The target is a DUF1905 domain-containing protein from Methylophilaceae.

Target sequence: MIDINFTFIGKCWLWQGKGTWHFITLPQDKSEEIKFFSDNHFGKRRGWGSVRVSANIGGTIWETSIFPSGSLEAYILPIKAEVRKKQKIVAGDDVEVLLQISI

Starting nanobody, numbered sequentially along its chain: QVQLVESGGGLVQAGGSLRLSCAASGFTAGSLITAWFRRAPGKEREFVAYIFAFGGSAEYTDSVKGRFTISRDHAKNTVSLQMNSLRPEDTAVYYCAKIELDDDSFEEYWGQGTRVTVSA

Predicted starting complex, target first:
Amino acid sequence: MIDINFTFIGKCWLWQGKGTWHFITLPQDKSEEIKFFSDNHFGKRRGWGSVRVSANIGGTIWETSIFPSGSLEAYILPIKAEVRKKQKIVAGDDVEVLLQISI
Amino acid sequence: QVQLVESGGGLVQAGGSLRLSCAASGFTAGSLITAWFRRAPGKEREFVAYIFAFGGSAEYTDSVKGRFTISRDHAKNTVSLQMNSLRPEDTAVYYCAKIELDDDSFEEYWGQGTRVTVSA
Repeated sequence: MIDINFTFIGKCWLWQGKGTWHFITLPQDKSEEIKFFSDNHFGKRRGWGSVRVSANIGGTIWETSIFPSGSLEAYILPIKAEVRKKQKIVAGDDVEVLLQISI
Repeated sequence: QVQLVESGGGLVQAGGSLRLSCAASGFTAGSLITAWFRRAPGKEREFVAYIFAFGGSAEYTDSVKGRFTISRDHAKNTVSLQMNSLRPEDTAVYYCAKIELDDDSFEEYWGQGTRVTVSA
């Protein structure tokens, strides 16, 4: 089991298609690290390439998944409405995020 | 309610082409990811290709790069897989799949599959 823990500041961004979603993009260097260990642990891709994480913003902790984005060359973290309400996050905000990942 | 319906499968000779389509209905939020997976006889289901909601970038498993192209038609609410230079090893049931992001959770949705048989 590989544990990856880090804190970063990311900008919350909004995507409006048929739904409205809020994301924070992980740093590229950490995304590459996560992908490297995920690929080595699971071998050839059989699933979506997502990785389960424990996320912490301002002391609000929740379990979710990060998803790889080829166009961003990074993982993205969705920020659910409950967390955004508690921590008063809107698109454009810089947000400090602690991630804990067990691969 | 929520449905994914694949079409376009069939029997084709090696070197030939097929175009699979995935029609989606009943979805209230947009799909984060739409993907194609396949299951060959006696094998586990494997990733083939996906496309994100943003940017239109696609990712492919190595064995299909340069031969398969995933594309999206927003007007028809469909995702297609153009399969060229087919090989007998591509014989499988092909599944369309989507990740929908509800504000509170991720939901996976799967079609019933369409069979592709590539004869030598």

Every structure and every change in binding described here is a prediction, not a measurement.

## Variant 1: Ser31, Ser57 and Ile99

Would you expect S31V+S57Q+I99F to help this nanobody engage the target? No, it is predicted to hinder engagement severely.

In the starting design, our first baseline, Ile99 of CDR3 rests against the target's Trp48 and Phe67, while Ser31 grazes target Trp21 and Ser57 meets target Ser71. Phenylalanine may be too bulky at 99, but the variant yields no reliable complex to inspect.

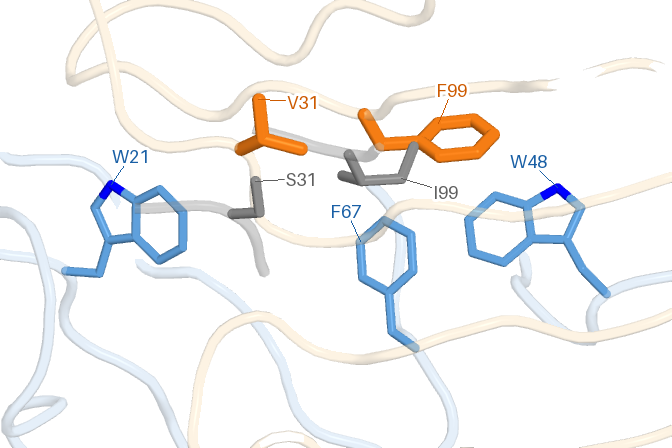
I99F and S31V beside target Trp21, Trp48 and Phe67, with old side chains gray, new ones orange and target residues blue. The close-ups each come from a single predicted structure, whose polar contacts are dashed; the text counts only contacts that most of the models share.

## Variant 2: Ala29, Leu32 and Asp103

True or false: would A29E+L32I+D103Y favor binding relative to the baseline? False; it is expected to disfavor binding.

Leu32 of CDR1 nestles among the target's Trp21, Phe23 and Phe67, and Asp103 of CDR3 forms a salt bridge with target Arg84. The variant's placement is uncertain, but tyrosine cannot supply that charge, and isoleucine's branching may fit the rings less well.

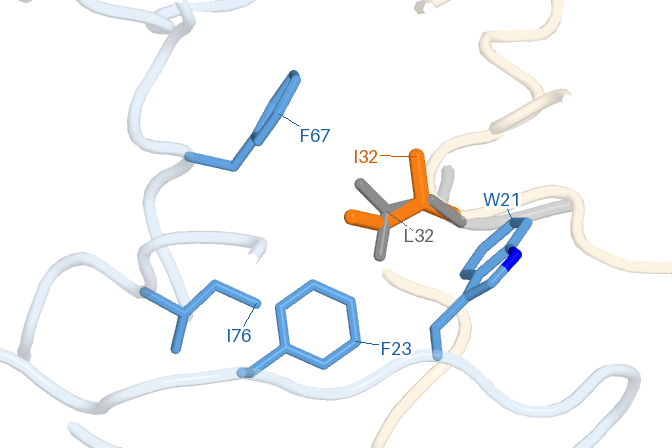
L32I with target Trp21, Phe23, Phe67 and Ile76.

## Variant 3: Phe52, Phe54 and Glu108

Does F52M+F54I+E108D leave binding intact? No, it impairs predicted binding.

In CDR2, Phe52 covers target residues Phe67 to Ser69, and Phe54 meets the target's Trp13, Trp15, Phe23 and Ile76. Glu108 of CDR3 leans on target Trp48. All three side chains shrink, and without a dependable structure the cause stays open.

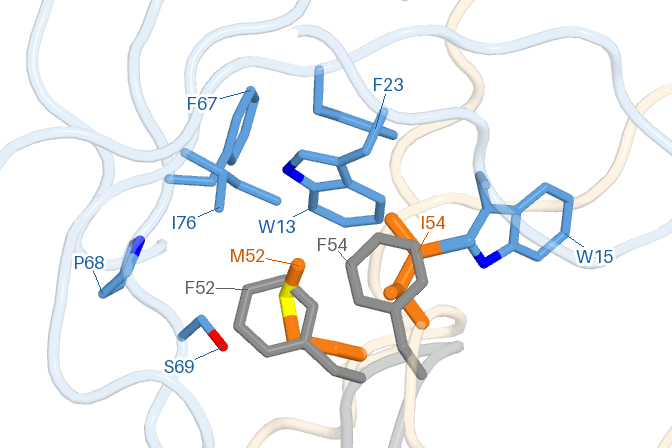
F54I and F52M near target Trp13, Trp15, Phe23 and Phe67.

## Variant 4: Phe54, Asp103 and Glu108

What is the expected binding outcome of F54I+D103Q+E108M? Probably much diminished binding.

Glutamine removes the charge that pairs the binder's Asp103 with target Arg84, while the other mutations alter side chains touching target Trp15 and Trp48. Any of these could contribute, since no convincing bound arrangement emerges.

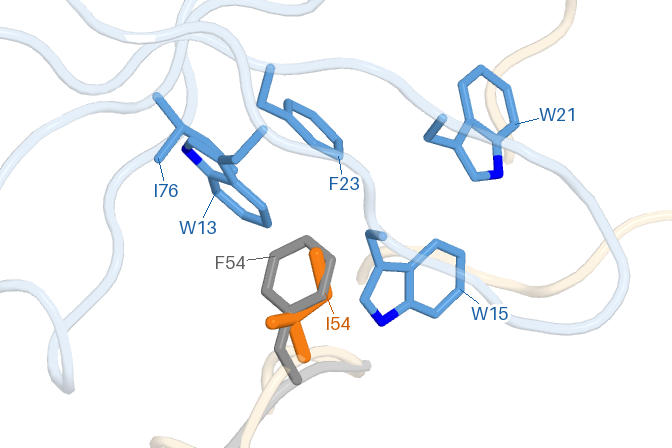
F54I among target Trp13, Trp15, Trp21, Phe23 and Ile76.

## Variant 5: Gly55 and Phe106

Should you prioritize G55D+F106P when choosing binders to make? Yes; predicted binding rises.

Gly55 of CDR2 has no lasting contact, whereas aspartate hydrogen-bonds to both the side chain and backbone of target Ser71. In CDR3, Pro106 keeps phenylalanine's contact with target Phe67 but gives up Pro78. Nearby, the binder's Asp104 gains contact with target Trp21 and a hydrogen bond to the target's His22 backbone. These polar links plausibly outweigh the losses, and both mutations enter the baseline.

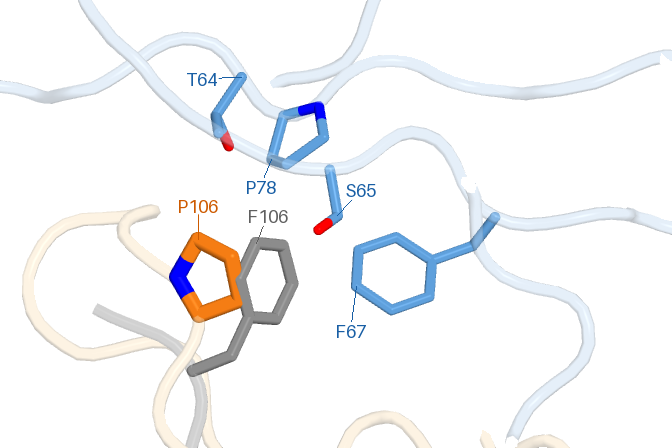
F106P beside target Thr64, Ser65, Phe67 and Pro78.

## Variant 6: Gly30, Pro106 and Glu107

Does G30D+P106F+E107Y gain or lose affinity? Neither; computed affinity is about the same.

Where Gly30 of CDR1 only brushes the target, Asp30 hydrogen-bonds to its Lys18, Gly19 and Trp21. However, the binder's Asp55 loses part of its hold on target Ser71, perhaps cancelling the gain. Position 106 still touches target Phe67, and 107 stays out of contact. The baseline stands.

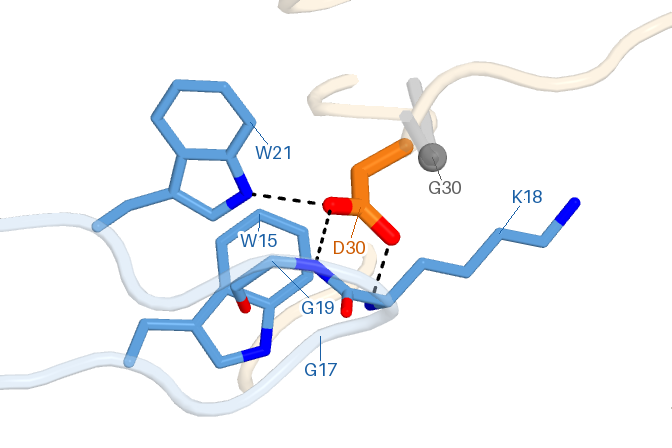
G30D with target Trp15, Gly17, Lys18, Gly19 and Trp21.

## Variant 7: Leu101, Asp103 and Pro106

Would you expect L101F+D103L+P106V to help engagement? No, modelled engagement suffers badly.

Phe101 reaches the same target residues as leucine: Trp21, Phe23 and Pro78. But Leu103 loses the backbone hydrogen bond to target Ala81, Val106 leaves target Phe67, and the unchanged Asp104 loses its bond to target His22. This suggests that CDR3 sits less well as a whole.

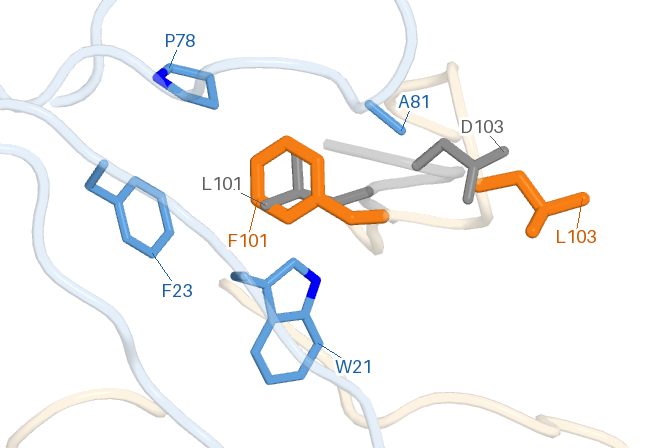
L101F and D103L with target Trp21, Phe23, Pro78 and Ala81.

## Variant 8: Gly30, Ala97 and Pro106

True or false: would G30W+A97L+P106Q favor binding? False; it is predicted to disfavor binding strongly.

Trp30 finds the target's Trp15 and Lys18, and position 106 trades target Phe67 for a hydrogen bond to Thr64. Yet binder positions 97 and 35 both lose target Trp48. Small alanines may leave room for that ring which leucine takes away.

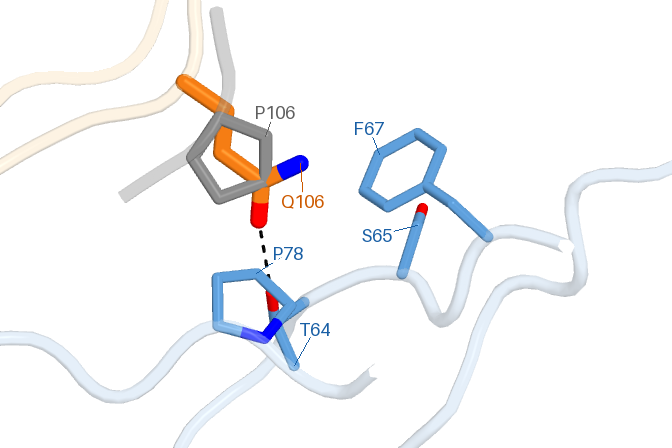
P106Q beside target Thr64, Ser65, Phe67 and Pro78.

## Variant 9: Ala35, Leu101 and Asp103

Does A35S+L101I+D103E leave binding intact? No, computed binding weakens.

Ser35 still touches target Trp48, but Ile101 keeps only Trp21 of leucine's target partners, losing Phe23 and Pro78. Glu103 retains the backbone bond to target Ala81 without otherwise resting on it. Even conservative substitutions seem able to loosen this fit.

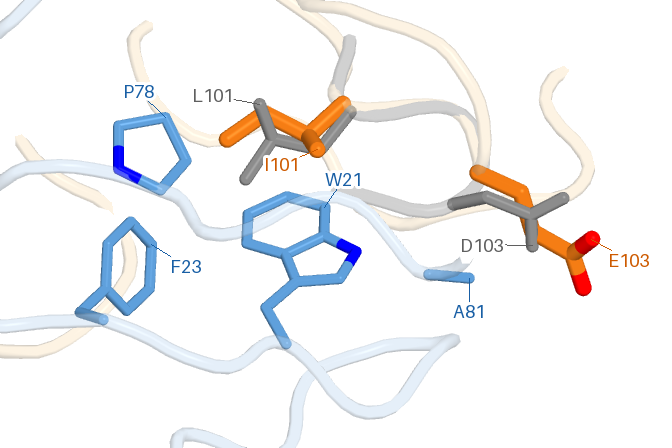
L101I and D103E with target Trp21, Phe23, Pro78 and Ala81.

## Variant 10: Asp55, Ile99 and Asp103

What should we expect from D55S+I99F+D103Y? Probably a steep drop in binding.

These binder positions respectively hold the target's Ser71, its Trp48 and Phe67 pair, and its Ala81. No trustworthy complex results, so the explanation is tentative: serine may be too short for aspartate's hydrogen bonds, and the new rings may crowd their sites.

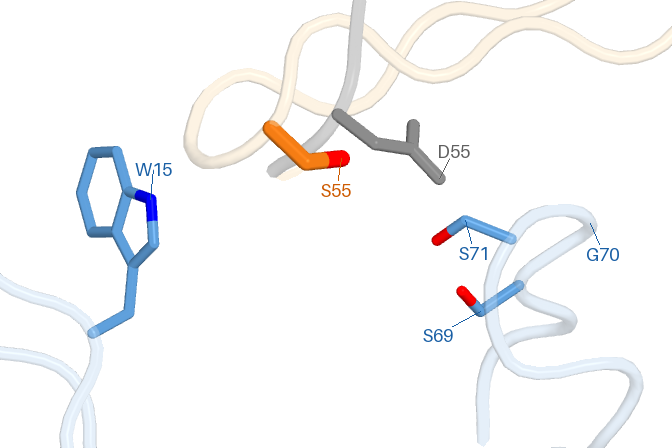
D55S near target Trp15, Ser69, Gly70 and Ser71.

## Variant 11: Ser31, Leu32 and Asp104

Does S31F+L32A+D104L deserve priority? No; predicted binding falls sharply.

The baseline's Asp104 hydrogen-bonds to the target's His22 backbone and pairs with its Arg84, and a leucine side chain can do neither. Ala32 also trims the surface available to target Trp21 and Phe67. Both are plausible costs, though the variant cannot be placed with confidence.

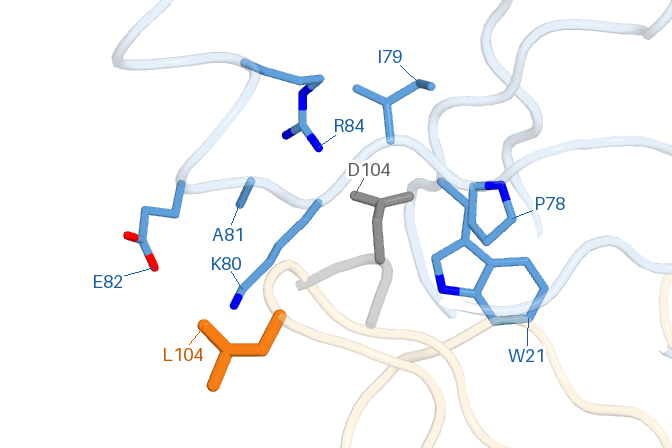
D104L, with the variant laid onto the earlier design's pose, near target Trp21, Lys80 and Arg84.

## Variant 12: Gly30 and Leu101

Does G30R+L101V gain or lose affinity? It is predicted to lose affinity.

Arg30 lies against the target's Trp15, Lys18 and Trp21, reaching further than glycine can. Meanwhile, the shorter Val101 loses target Phe23, and binder residues Asp55 and Asp103 lose hydrogen bonds to the target backbone. The added CDR1 contact apparently does not compensate.

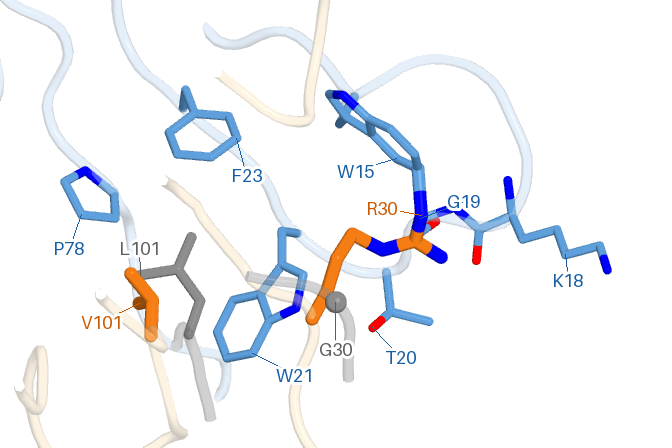
G30R and L101V with target Trp15, Lys18, Trp21, Phe23 and Pro78.

## Variant 13: Tyr50, Ile99 and Asp104

Would you expect Y50W+I99T+D104P to help engagement? No, it is expected to be a major hindrance.

Tyr50 of CDR2 and Ile99 both border target Trp48, so one of its neighbors grows while another becomes smaller and more polar. Pro104 also removes the charge facing target Arg84. The bound geometry is too uncertain to separate these effects.

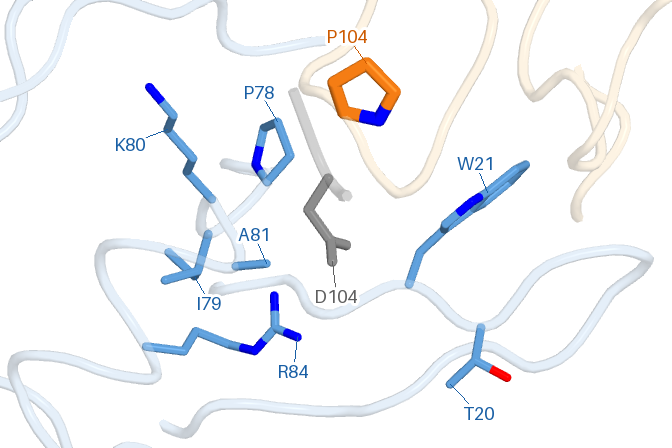
D104P, with the variant overlaid on the earlier design's pose, near target Trp21, Lys80 and Arg84.

## Variant 14: Leu32 and Glu59

True or false: would L32Y+E59D favor binding? False; modelled binding is far weaker.

Glu59 of CDR2 only skims target Arg45, whereas Leu32 sits against target Trp21 and Phe67. A bulky, polar-tipped tyrosine at 32 is therefore the likelier culprit, although there is no credible structure to confirm it.

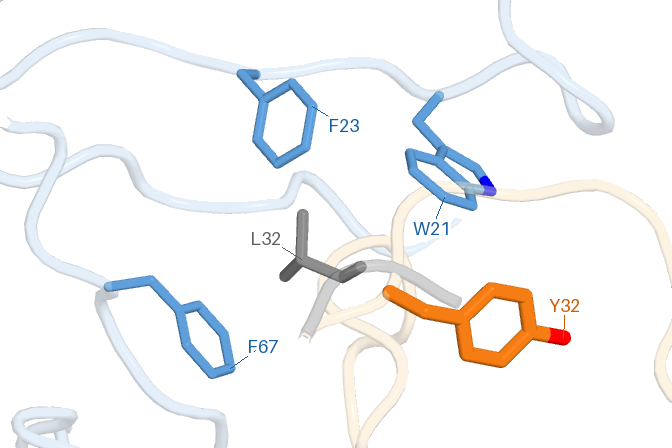
L32Y, with the variant placed on the earlier design's pose, beside target Trp21, Phe23 and Phe67.

## Variant 15: Tyr50, Phe52 and Phe54

Does Y50V+F52M+F54I leave binding intact? Yes, and it is predicted to improve it.

Val50 lets go of target Trp48, and Met52 exchanges target Ser69 and Ile76 for glancing contacts. Ile54 keeps target Trp15 and swaps Trp13 and Leu72 for Phe23, while the binder's Ala53 gains target Trp21. These contacts do not readily explain the gain. F52M+F54I fares worse in variant 3, alongside E108D on the original baseline, so context seems to matter. All three mutations carry forward.

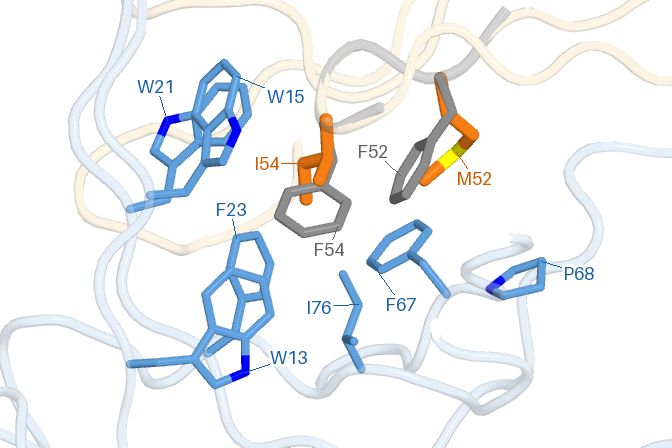
F54I and F52M with target Trp15, Trp21, Phe23 and Phe67.

## Variant 16: Ser31, Ile33 and Val50

What is the expected outcome of S31I+I33Q+V50Y? Probably improved binding.

In CDR1, Gln33 gives up isoleucine's contact with target Phe67 but stays against Trp48 and hydrogen-bonds to its backbone. The restored Tyr50 meets target Trp48 and Pro68, while position 31 remains marginal. The binder's Ser57 and Leu101 also gain hydrogen bonds. A better grip around Trp48 may explain the result, though no mutation is tested alone. This becomes the baseline.

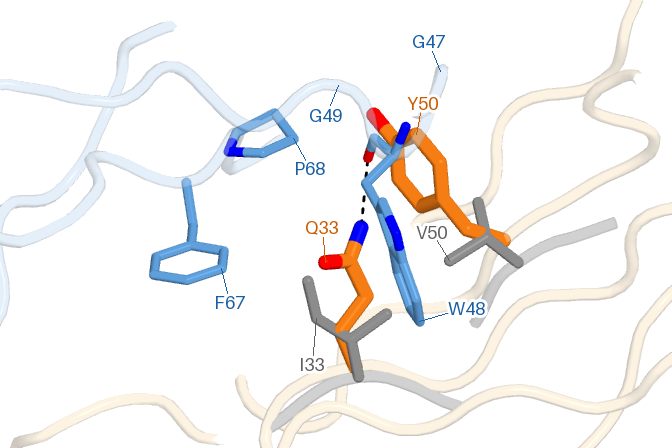
I33Q and V50Y around target Gly47, Trp48, Gly49, Phe67 and Pro68.

## Variant 17: Leu32 and Asp104

Should you prioritize L32F+D104P? No, pass it over; predicted binding plunges.

Phe32 loses leucine's contacts with target Trp21 and Phe67. Pro104 merely brushes target Glu63 and Lys80, with aspartate's links to His22 and Arg84 gone. Both CDR1 and CDR3 appear to lose an anchor.

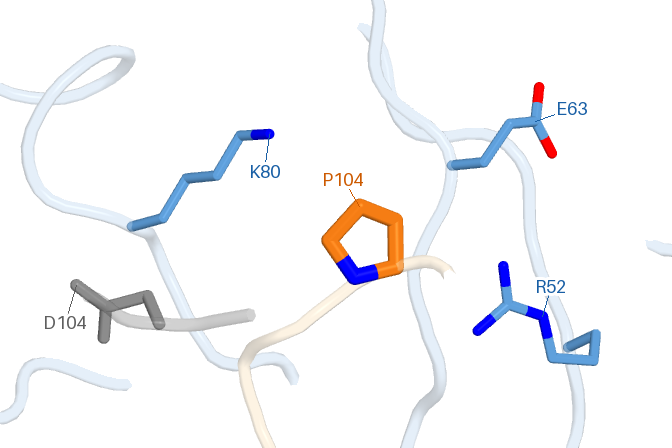
D104P, with the old binder laid onto the new pose, near target Arg52, Glu63 and Lys80.

## Variant 18: Gly30, Ile54 and Asp104

Does G30S+I54V+D104N gain or lose affinity? Its computed affinity drops.

Ser30 adds a hydrogen bond to the target's Lys18 backbone, and Val54 keeps isoleucine's partners except target Ile76. Asn104, though shaped like aspartate, retains only a faint contact with target Lys80. This suggests that the negative charge matters at 104. The baseline stays as it is.

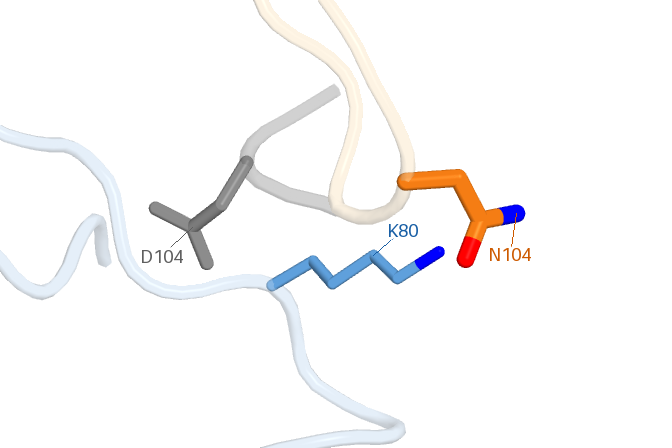
D104N, with the old binder overlaid on the new pose, beside target Lys80.

## What this target wants from a binder

The best design is variant 16, which differs from the start by S31I+I33Q+F52M+F54I+G55D+F106P. It is predicted to bind far better than the starting nanobody, with a confidently modelled interface.

Final sequence: QVQLVESGGGLVQAGGSLRLSCAASGFTAGILQTAWFRRAPGKEREFVAYIMAIDGSAEYTDSVKGRFTISRDHAKNTVSLQMNSLRPEDTAVYYCAKIELDDDSPEEYWGQGTRVTVSA

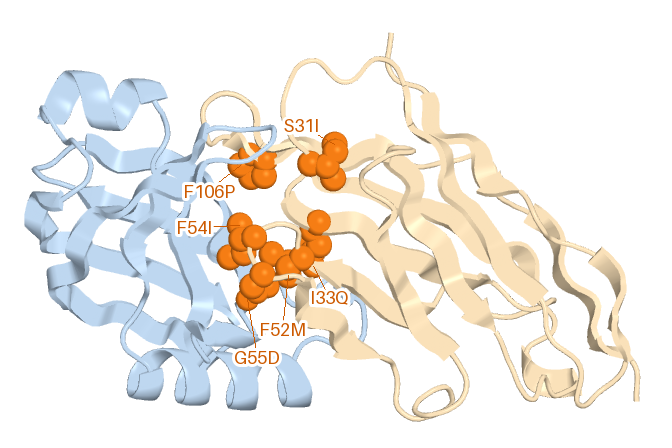
The final complex, with the target pale blue, the binder pale orange and side chains that differ from the start as orange spheres.

The predictions favor medium-sized aliphatic side chains against the target's aromatic surface of Trp15, Trp21, Phe23, Trp48 and Phe67. The binder supplies Leu32, Ile54, Ile99 and Leu101. Around target Trp48, the favored arrangement adds small Ala35 and Ala97, aromatic Phe37 and Tyr50, and a hydrogen-bonding Gln33.

The preferred polar anchors are aspartates. The binder's Asp55 hydrogen-bonds to target residues Ser69 to Ser71, Asp103 pairs its backbone with that of target Ala81, and Asp104 links the target's His22 backbone and Arg84.

The predictions argue against replacing the binder's Leu32, Ile99, Leu101, Asp103 or Asp104. Every variant that does so fares worse, although each carries other mutations too. Nor do they reward contact for its own sake: every replacement of the binder's Gly30 touches more of the target, yet none of those variants improves predicted binding.